Mutating an antibody Fv against a HicB-like antitoxin

The target was a bacterial HicB-like antitoxin domain protein: MRDLRQYPFEIHPLSDDDGGGYLISFPDFSECISDGETVEEAIQNGQDALAETIAALESIGQPVPEPGSGGDYSGKFIQRVPKSLHARLAARAKQEGVSMNSLVISFLSESLGKRETA

The starting Fv was: VH: QVQLVQSGAEVKKPGASVKVSCKASGYSSSFPGMNWVRQAPRQGLEWMGMIYRNHGKTRYAQKFKDRVTMTRDTSTSTVYMELSSLRSEDTAVYYCARVTYKSPFVFIMDYWGQGTLVTVSS VL: DIVMTQTPLSLSVTPGQPASISCRSSESVLSSHGNTPLYWYLHKPGQPPQLLIYLVSNRYSGVPDRFSGSGSGTDFTLKISRVEAEDVGVYYCMQDLKSLSTFGGGTKVEIK

Backbone model:
């Protein structure tokens, strides 16, 4: 019934301290996460975890998020950036008299808007 | 639901090895690994190490790293913990515990096996 | 290895009264991801350990709201607002920094 391939996912490399390999997560779900030794294995294991998560939700009568719904978002995330980009953002925020957070929100909003019209 | 079923109790002599199994039923590809934790009589919980499911790499507590080996068989959803050069102080209940992601980069031990008593006596 | 030190070693509590358990780590339990992998477990005789609290203060599914966790850095606390008979057992804190877990020594909670 559902095409599991329609759910977007995110892949992150895992450091040795985190167990190595690649982590996969599905933003439409709050707790649908897996990993693999390679990107391909992470995707396969992620789709298996996704199928199990959907089955679990259905078994307790909870709604299954639609693909692209984004699940529950806090509006908060942490991003590592190159030191030079960080410095440029800090300098620009100071120049414009805004917080770095406000500046980043502005840039992301603008970029997303441009790609939606492309 | 996930259930972890461990192998039965064992009695061993000092110097021997023991291999305890832990089989996950209700197969799930969402669990990244398996921990092993033991409790000796009148003592607290003691983490021994873990094995990652997907690549089989291990992390061992320093105390056990020279004597413990953890392996897995993905075709049977079973992990194994082998402790060699047994001493009387290794008498304990040995638990496996499933590692599950709660969120990216966050693990919990949510399901535990029933425990396996290993007795080391002459 | 990070050493986790719990106090007290035991508590004897009148039913309905609060209990508080302290856990101190030998090093900061702050990960490179900005979280604090600090956990609380309850181990009742004859049962496997059960998870109560993860990431310092989050109650695991099905855990009553009388349990709460707090702390940061090296100092952490588990509180039980009103101890019930079913809460008897040994409580352990645990840290999981860099996937190298260590447990505290445990705190036995008994009913007077």
């Amino acid at each position: 019934m559902r095409d599991l391939r329609q759910y977007p996912f995110e892949i992150h490399p895992l450091s040795d301290d985190d167990g190595g390999g690649y982590l996969i997560s599905f933003p439409d779900f709050s707790e649908c996460i897996s990993d693999g030794e390679t990107v391909e294995e992470a995707i396969q294991n992620g789709q298996d975890a996704l199928a199990e998560t959907i089955a679990a939700l259905e078994s307790i009568g909870q709604p299954v998020p639609e693909p692209g719904s984004g699940g529950d978002y806090s509006g908060k995330f942490i991003q590592r950036v190159p030191k030079s980009l960080h410095a440029r953002l800090a300098a620009r925020a100071k120049q414009e008299g805004v917080s770095m957070n406000s500046l980043v929100i502005s840039f992301l909003s603008e970029s997303l808007g441009k790609r939606e019209t492309a | 639901q996930v259930q972890l079923v461990q192998s039965g109790a064992e009695v061993k002599k000092p110097g021997a090895s023991v291999k305890v199994s832990c089989k996950a039923s209700g197969y799930s590809s969402s669990f990244p690994g398996m921990n092993w934790v033991r409790q000796a009589p009148r003592q607290g919980l003691e983490w021994m190490g873990m094995i990652y499911r997907n690549h089989g790499k291990t992390r061992y507590a320093q105390k056990f790293k020279d004597r413990v080996t953890m392996t897995r068989d993905t075709s049977t959803s079973t992990v194994y913990m082998e402790l060699s050069s047994l001493r009387s102080e290794d008498t304990a209940v040995y638990y496996c515990a499933r590692v599950t992601y709660k969120s990216p980069f966050v693990f919990i031990m949510d399901y535990w096996g029933q425990g396996t008593l290993v007795t080391v006596s002459s | 290895d990070i050493v986790m030190t719990q106090t007290p070693l035991s508590l004897s509590v009148t039913p309905g009264q609060p209990a508080s358990i302290s856990c101190r780590s030998s090093e900061s339990v702050l990960s490179s991801h900005g979280n604090t992998p600090l956990y609380w477990y309850l181990h009742k005789p004859g049962q496997p350990p059960q998870l109560l609290i993860y990431l310092v203060s989050n109650r695991y599914s099905g855990v009553p709201d009388r349990f709460s966790g707090s702390g940061s850095g090296t100092d952490f606390t588990l509180k039980i607002s009103r101890v019930e008979a079913e809460d008897v057992g040994v409580y352990y804190c645990m840290q999981d920094l860099k996937s190298l877990s260590t447990f505290g020594g445990g705190t036995k909670v008994e009913i007077k």

Numbering is sequential along each chain. Antibody residues are marked heavy or light, and unmarked residues belong to the target. Every structure and effect described here came from computational prediction, and none was measured.

The site included an acidic stretch, D16 to D18, followed by a glycine loop, G19 to G21. Nearby strands presented H12, L23 and I33 to G36, flanked by L14, E31 and E37. At the start, heavy CDR3 lay against the strands, heavy CDR2 reached D16, G19 and D35 to E37, and the light chain met D17 and D18.

Step 1. All told, the variant with heavy S29G and heavy F105I was predicted to bind more weakly than the start. Heavy S29 had made a backbone hydrogen bond to E52, and heavy F105 had rested against H12 and L14. The variant could not be placed reliably, so its contacts were unknown, and it was dropped.

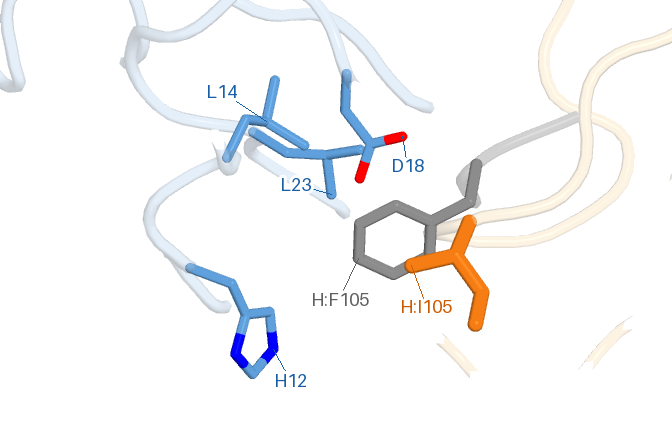
Heavy F105I near H12, L14, D18 and L23, with the old side chain gray, the new one orange and target residues blue. Each close-up shows one of several predicted models, with close polar atoms joined by dashes; some don't hold up in repeat predictions, and the text doesn't count them.

Step 2. Heavy F105I alone was a probable impairment, again with an uncertain binding position. This mutation was therefore enough to do harm, perhaps because isoleucine could not cover H12 and L14 as a broad ring did.

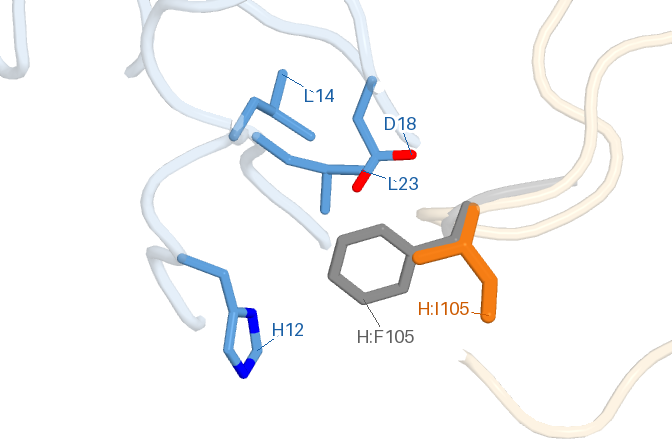
Heavy F105I, laid onto the earlier pose, near H12, L14 and L23.

Step 3. With heavy Y101V, the Fv was expected to bind far less tightly. This CDR3 tyrosine had spanned L23, I33, S34 and D35 and hydrogen-bonded to D35. No dependable complex emerged with valine, whose short, beta-branched side chain probably fitted these strands poorly.

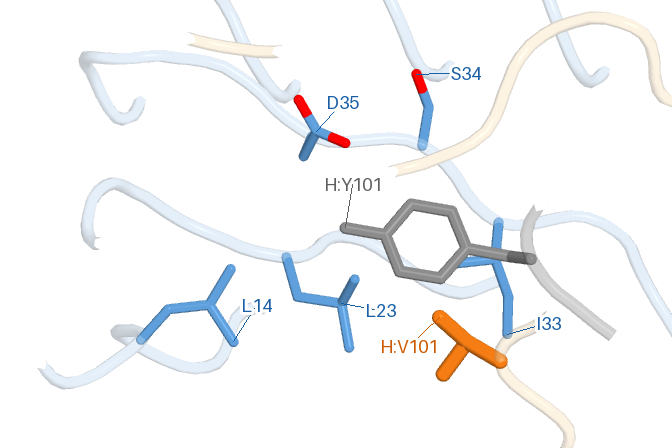
Heavy Y101V beside L23, I33, S34 and D35.

Step 4. With heavy Y52V and heavy Y101I, the complex was predicted to form far less readily. The pair removed a CDR2 ring from G19 and a CDR3 ring from the strands, leaving the geometry unresolved. Isoleucine is beta-branched like valine and may have shared its difficulty, although either mutation could have contributed.

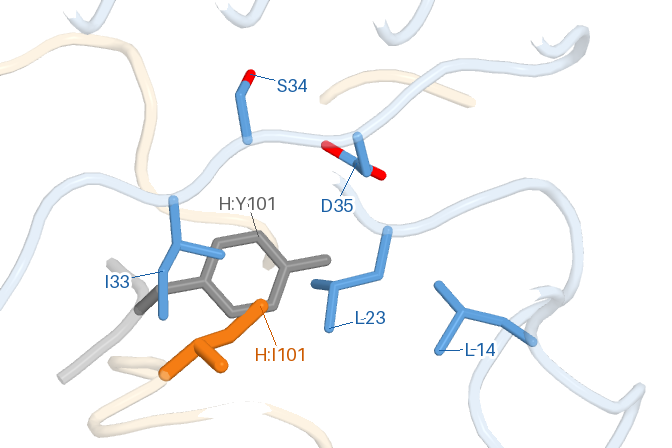
Heavy Y101I beside L23, I33, S34 and D35.

Step 5. Versus the working design, still the starting Fv, heavy H55N was modelled to bind better and was kept. Histidine had hydrogen-bonded to the G19 backbone and leaned against E37, whereas asparagine hydrogen-bonded to both. Heavy Y52 also gained contact with D18 and a bond to the G19 backbone, while light H33 lost its packing against D18. An amide can donate a hydrogen bond to a carboxylate, which may have helped in this setting.

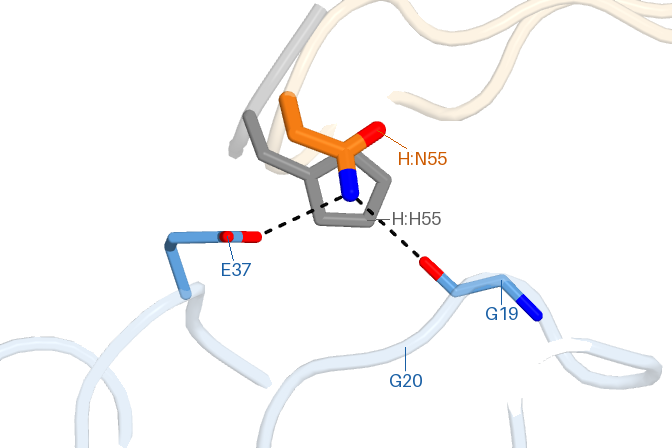
Heavy H55N with G19, G20 and E37.

Step 6. Heavy Y52F with heavy V99R left predicted affinity higher, and both joined the working design. Phenylalanine stayed against D18 and G19 but gave up the bond to the G19 backbone. In CDR3, valine had made no stable contact, and arginine just grazed D18. Elsewhere, heavy S28 gained a backbone bond to E52 and heavy P104 reached L23. Positive charge near the acidic stretch was a plausible benefit, but the two mutations were not separated.

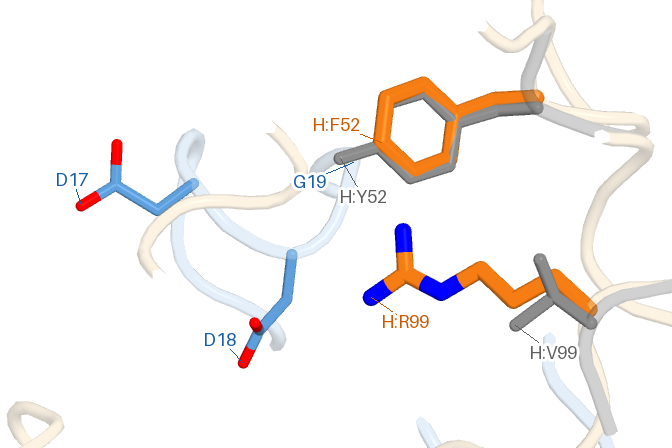
Heavy Y52F and heavy V99R with D17, D18 and G19.

Step 7. Overall, the heavy R53N variant was computed to bind about the same, so the arginine stayed. Its salt bridge from CDR2 to D35 disappeared, and asparagine found no lasting partner. The bonds from heavy S28 to E52 and heavy N54 to D35 went too. The contacts did not explain why these losses cost so little.

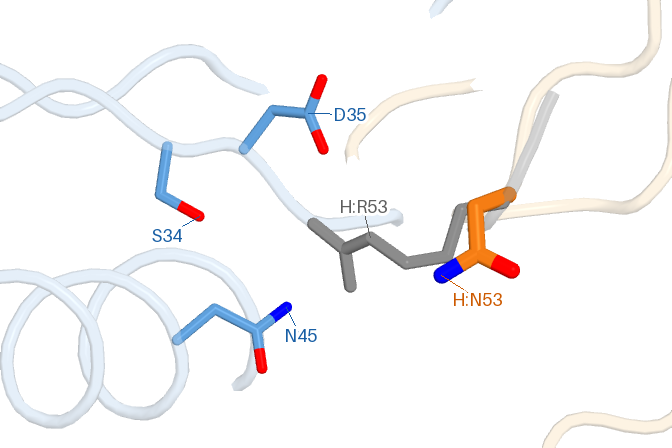
Heavy R53N near S34, D35 and N45.

Step 8. Heavy R59K with light S99N was a probable impairment and was set aside. The CDR2 arginine had held D16 through a salt bridge and a bond to its backbone, and lysine shifted both interactions to D17. Light N99 kept the serine's bond to the D17 backbone, but heavy P104 lost L23 and heavy F107 lost D18. Arginine's longer reach may have suited D16 better, though the pair left the cause open.

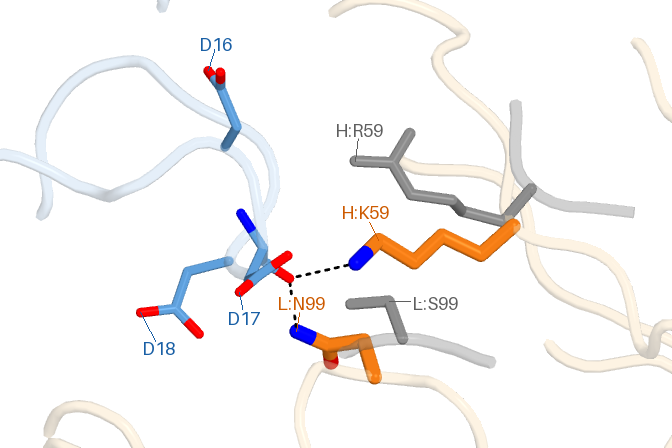
Heavy R59K and light S99N with D16, D17 and D18.

Step 9. With heavy S28N and heavy S103G, the Fv was expected to bind about as tightly, and neither was kept. The CDR1 bond to E52 survived, presumably because it used the backbone of heavy 28. Glycine at heavy 103 only brushed I33, as serine had. Heavy R53 gained a bond to the D35 backbone, while heavy P104 left L23.

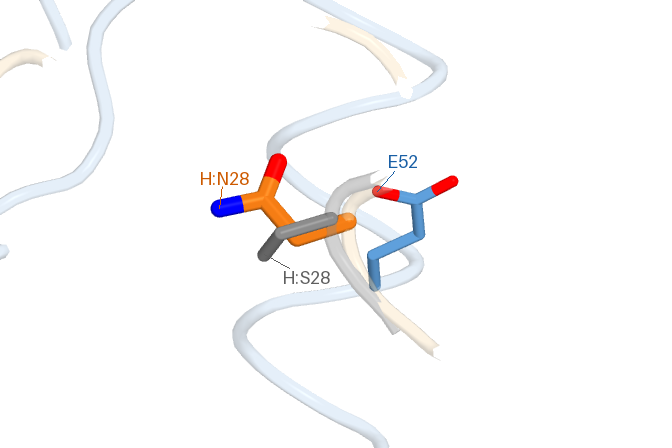
Heavy S28N beside E52.

Step 10. After heavy F105S and light S99N, the complex was predicted to form far less readily. Heavy F105 had by now covered H12, L14 and L23, and light S99 had bonded to the D17 backbone. The variant had no trustworthy placement. A small polar serine on a largely hydrophobic patch was the likelier cause, but the light mutation could not be cleared.

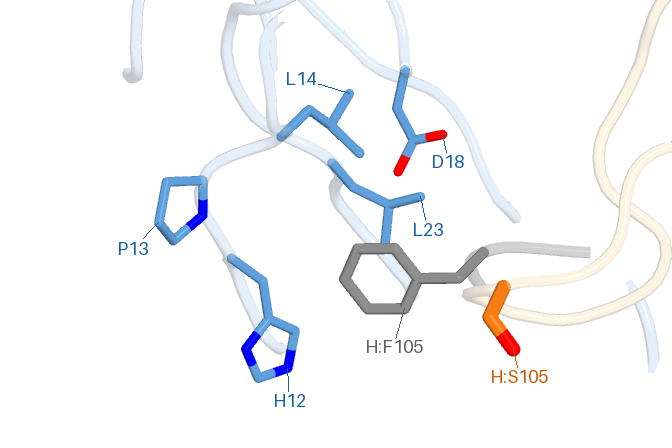
Heavy F105S near H12, L14 and L23.

Step 11. Against the working design, heavy S103W with light S99K was modelled to bind far worse. The serines had skimmed I33 and bonded to the D17 backbone, respectively, and their replacements could not be located with confidence. Either larger side chain may have crowded the interface, even though lysine's charge complemented the acidic stretch.

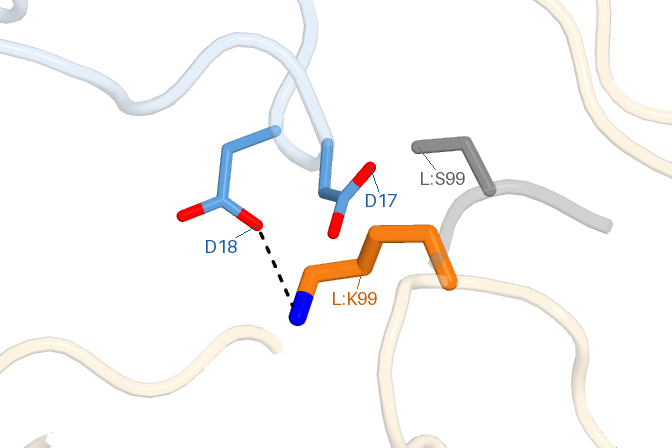
Light S99K beside D17 and D18.

Step 12. Heavy Y101K left predicted affinity much lower. The tyrosine's contacts across the strands gave way to no well-defined arrangement. Although D35 offered an opposite charge, burying an ammonium group beside L23 and I33 was probably too costly.

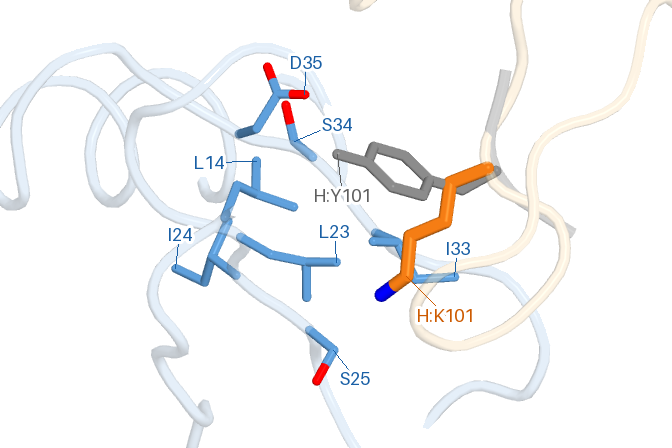
Heavy Y101K, laid onto the earlier pose, near L23, I33, S34 and D35.

Step 13. On balance, the variant with heavy K102P and heavy F105Y was predicted to bind more weakly and was dropped. Proline lost the lysine's salt bridge to E31 and made only glancing contact with S30, E31 and I33. Tyrosine kept L14 and L23 but lost H12. Hydrogen bonds from heavy CDR2 also rearranged, and heavy F107 left D18. Either the missing charge or the added hydroxyl could have been responsible.

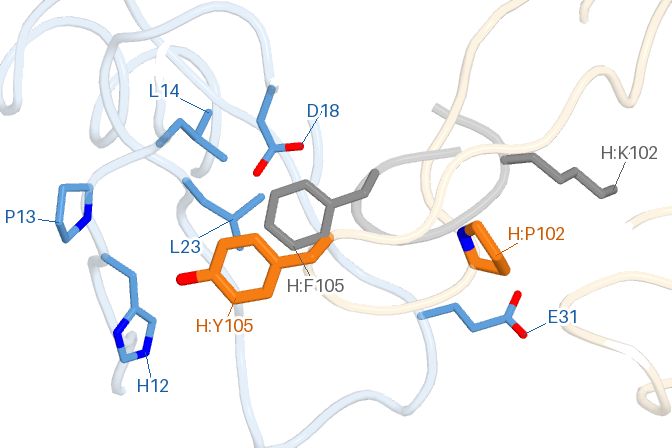
Heavy K102P and heavy F105Y with H12, L14, L23 and E31.

Step 14. Heavy N55H with heavy R99K was a probable improvement and became the working design. The restored histidine gave up E37, lay against D16 and G19, and bonded to the backbones of both. Lysine lost the arginine's faint contact with D18 but kept its charge. Heavy F52 gained D17, and heavy N54 traded its bond to D35 for bonds to the G20 and G36 backbones. Since asparagine had been favored in step 5, either the preference at heavy 55 depended on its neighbors or the lysine outweighed a loss there.

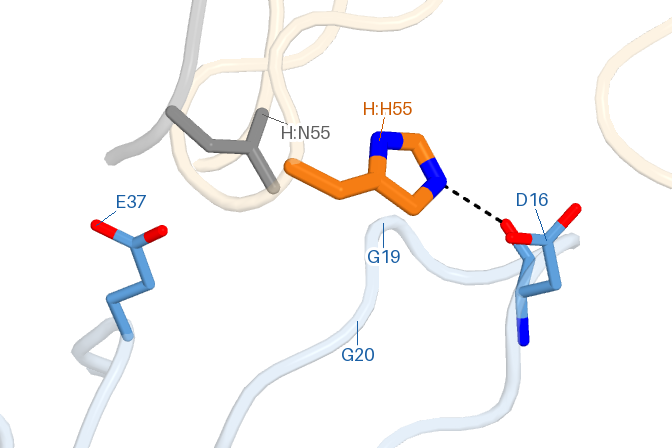
Heavy N55H with D16, G19, G20 and E37.

Step 15. With heavy N54F, the Fv was expected to bind far less tightly. The ring touched G20, D35, G36 and E37, but the asparagine's bonds to the G20 and G36 backbones vanished, and heavy Y101 lost contact with S34. Glycines leave their backbone accessible, and covering those polar groups without bonding to them was probably a poor exchange.

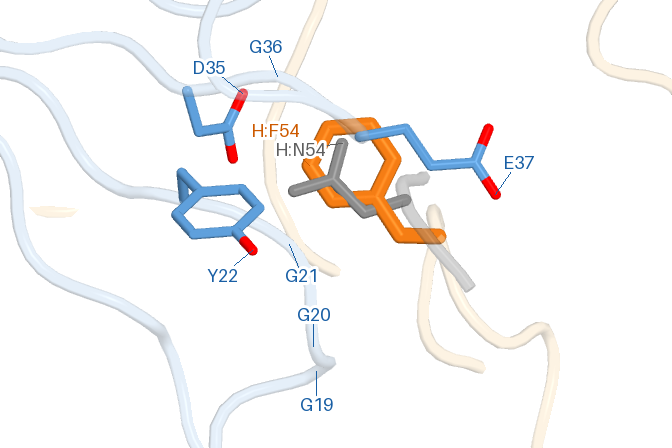
Heavy N54F near G20, D35, G36 and E37.

Step 16. With heavy Y101L and heavy S103T, the complex was predicted to form about as readily, and the working design stood. Of the tyrosine's partners, leucine retained only I33. Threonine remained peripheral, brushing S30 and E31 as well as I33. Meanwhile, heavy P32 reached D35, and heavy R53 gained a bond to the D35 backbone and a salt bridge to E41. These gains may have compensated, or leucine, uncharged and branched farther from the backbone, may have fitted where valine, isoleucine and lysine did not.

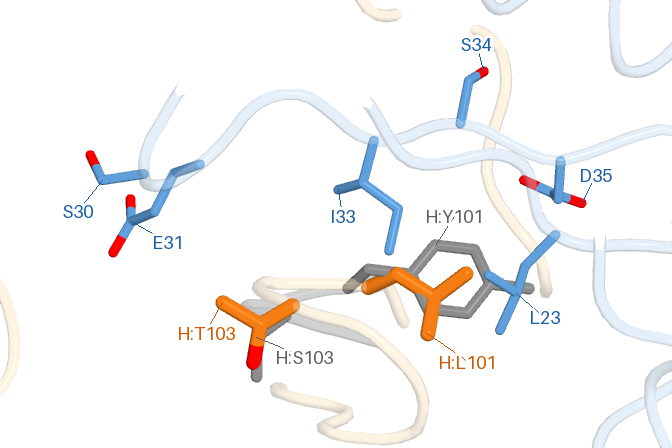
Heavy Y101L and heavy S103T, with the old binder laid onto the new pose, near L23, E31, I33 and D35.

The best design overall came from step 14. It differed from the start by heavy Y52F and heavy V99K and was predicted to bind far better, with a confidently modelled interface.

Its sequence was: VH: QVQLVQSGAEVKKPGASVKVSCKASGYSSSFPGMNWVRQAPRQGLEWMGMIFRNHGKTRYAQKFKDRVTMTRDTSTSTVYMELSSLRSEDTAVYYCARKTYKSPFVFIMDYWGQGTLVTVSS VL: DIVMTQTPLSLSVTPGQPASISCRSSESVLSSHGNTPLYWYLHKPGQPPQLLIYLVSNRYSGVPDRFSGSGSGTDFTLKISRVEAEDVGVYYCMQDLKSLSTFGGGTKVEIK

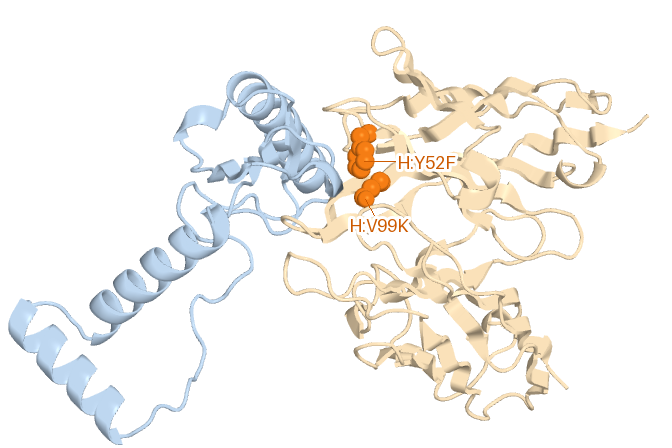
The whole final complex, with the target pale blue, the binder pale orange and side chains that differ from the start as orange spheres.

For this target, the predictions favored hydrophobic cover over the strands and polar or basic partners around the acidic residues. In heavy CDR3, that meant phenylalanine at heavy 105 over H12, L14 and L23, and tyrosine at heavy 101, with leucine tolerated alongside heavy S103T. In heavy CDR2, it meant a small hydrogen-bonding side chain at heavy 54. Paired mutations gave less direct support to phenylalanine at heavy 52, a positive residue at heavy 99, arginine at heavy 59 for D16, lysine at heavy 102 for E31, and small residues at heavy 103 and light 99. Heavy 55 took histidine or asparagine. The predictions argued against beta-branched residues or lysine at heavy 101, losing the ring at heavy 105, and a bulky nonpolar group at heavy 54.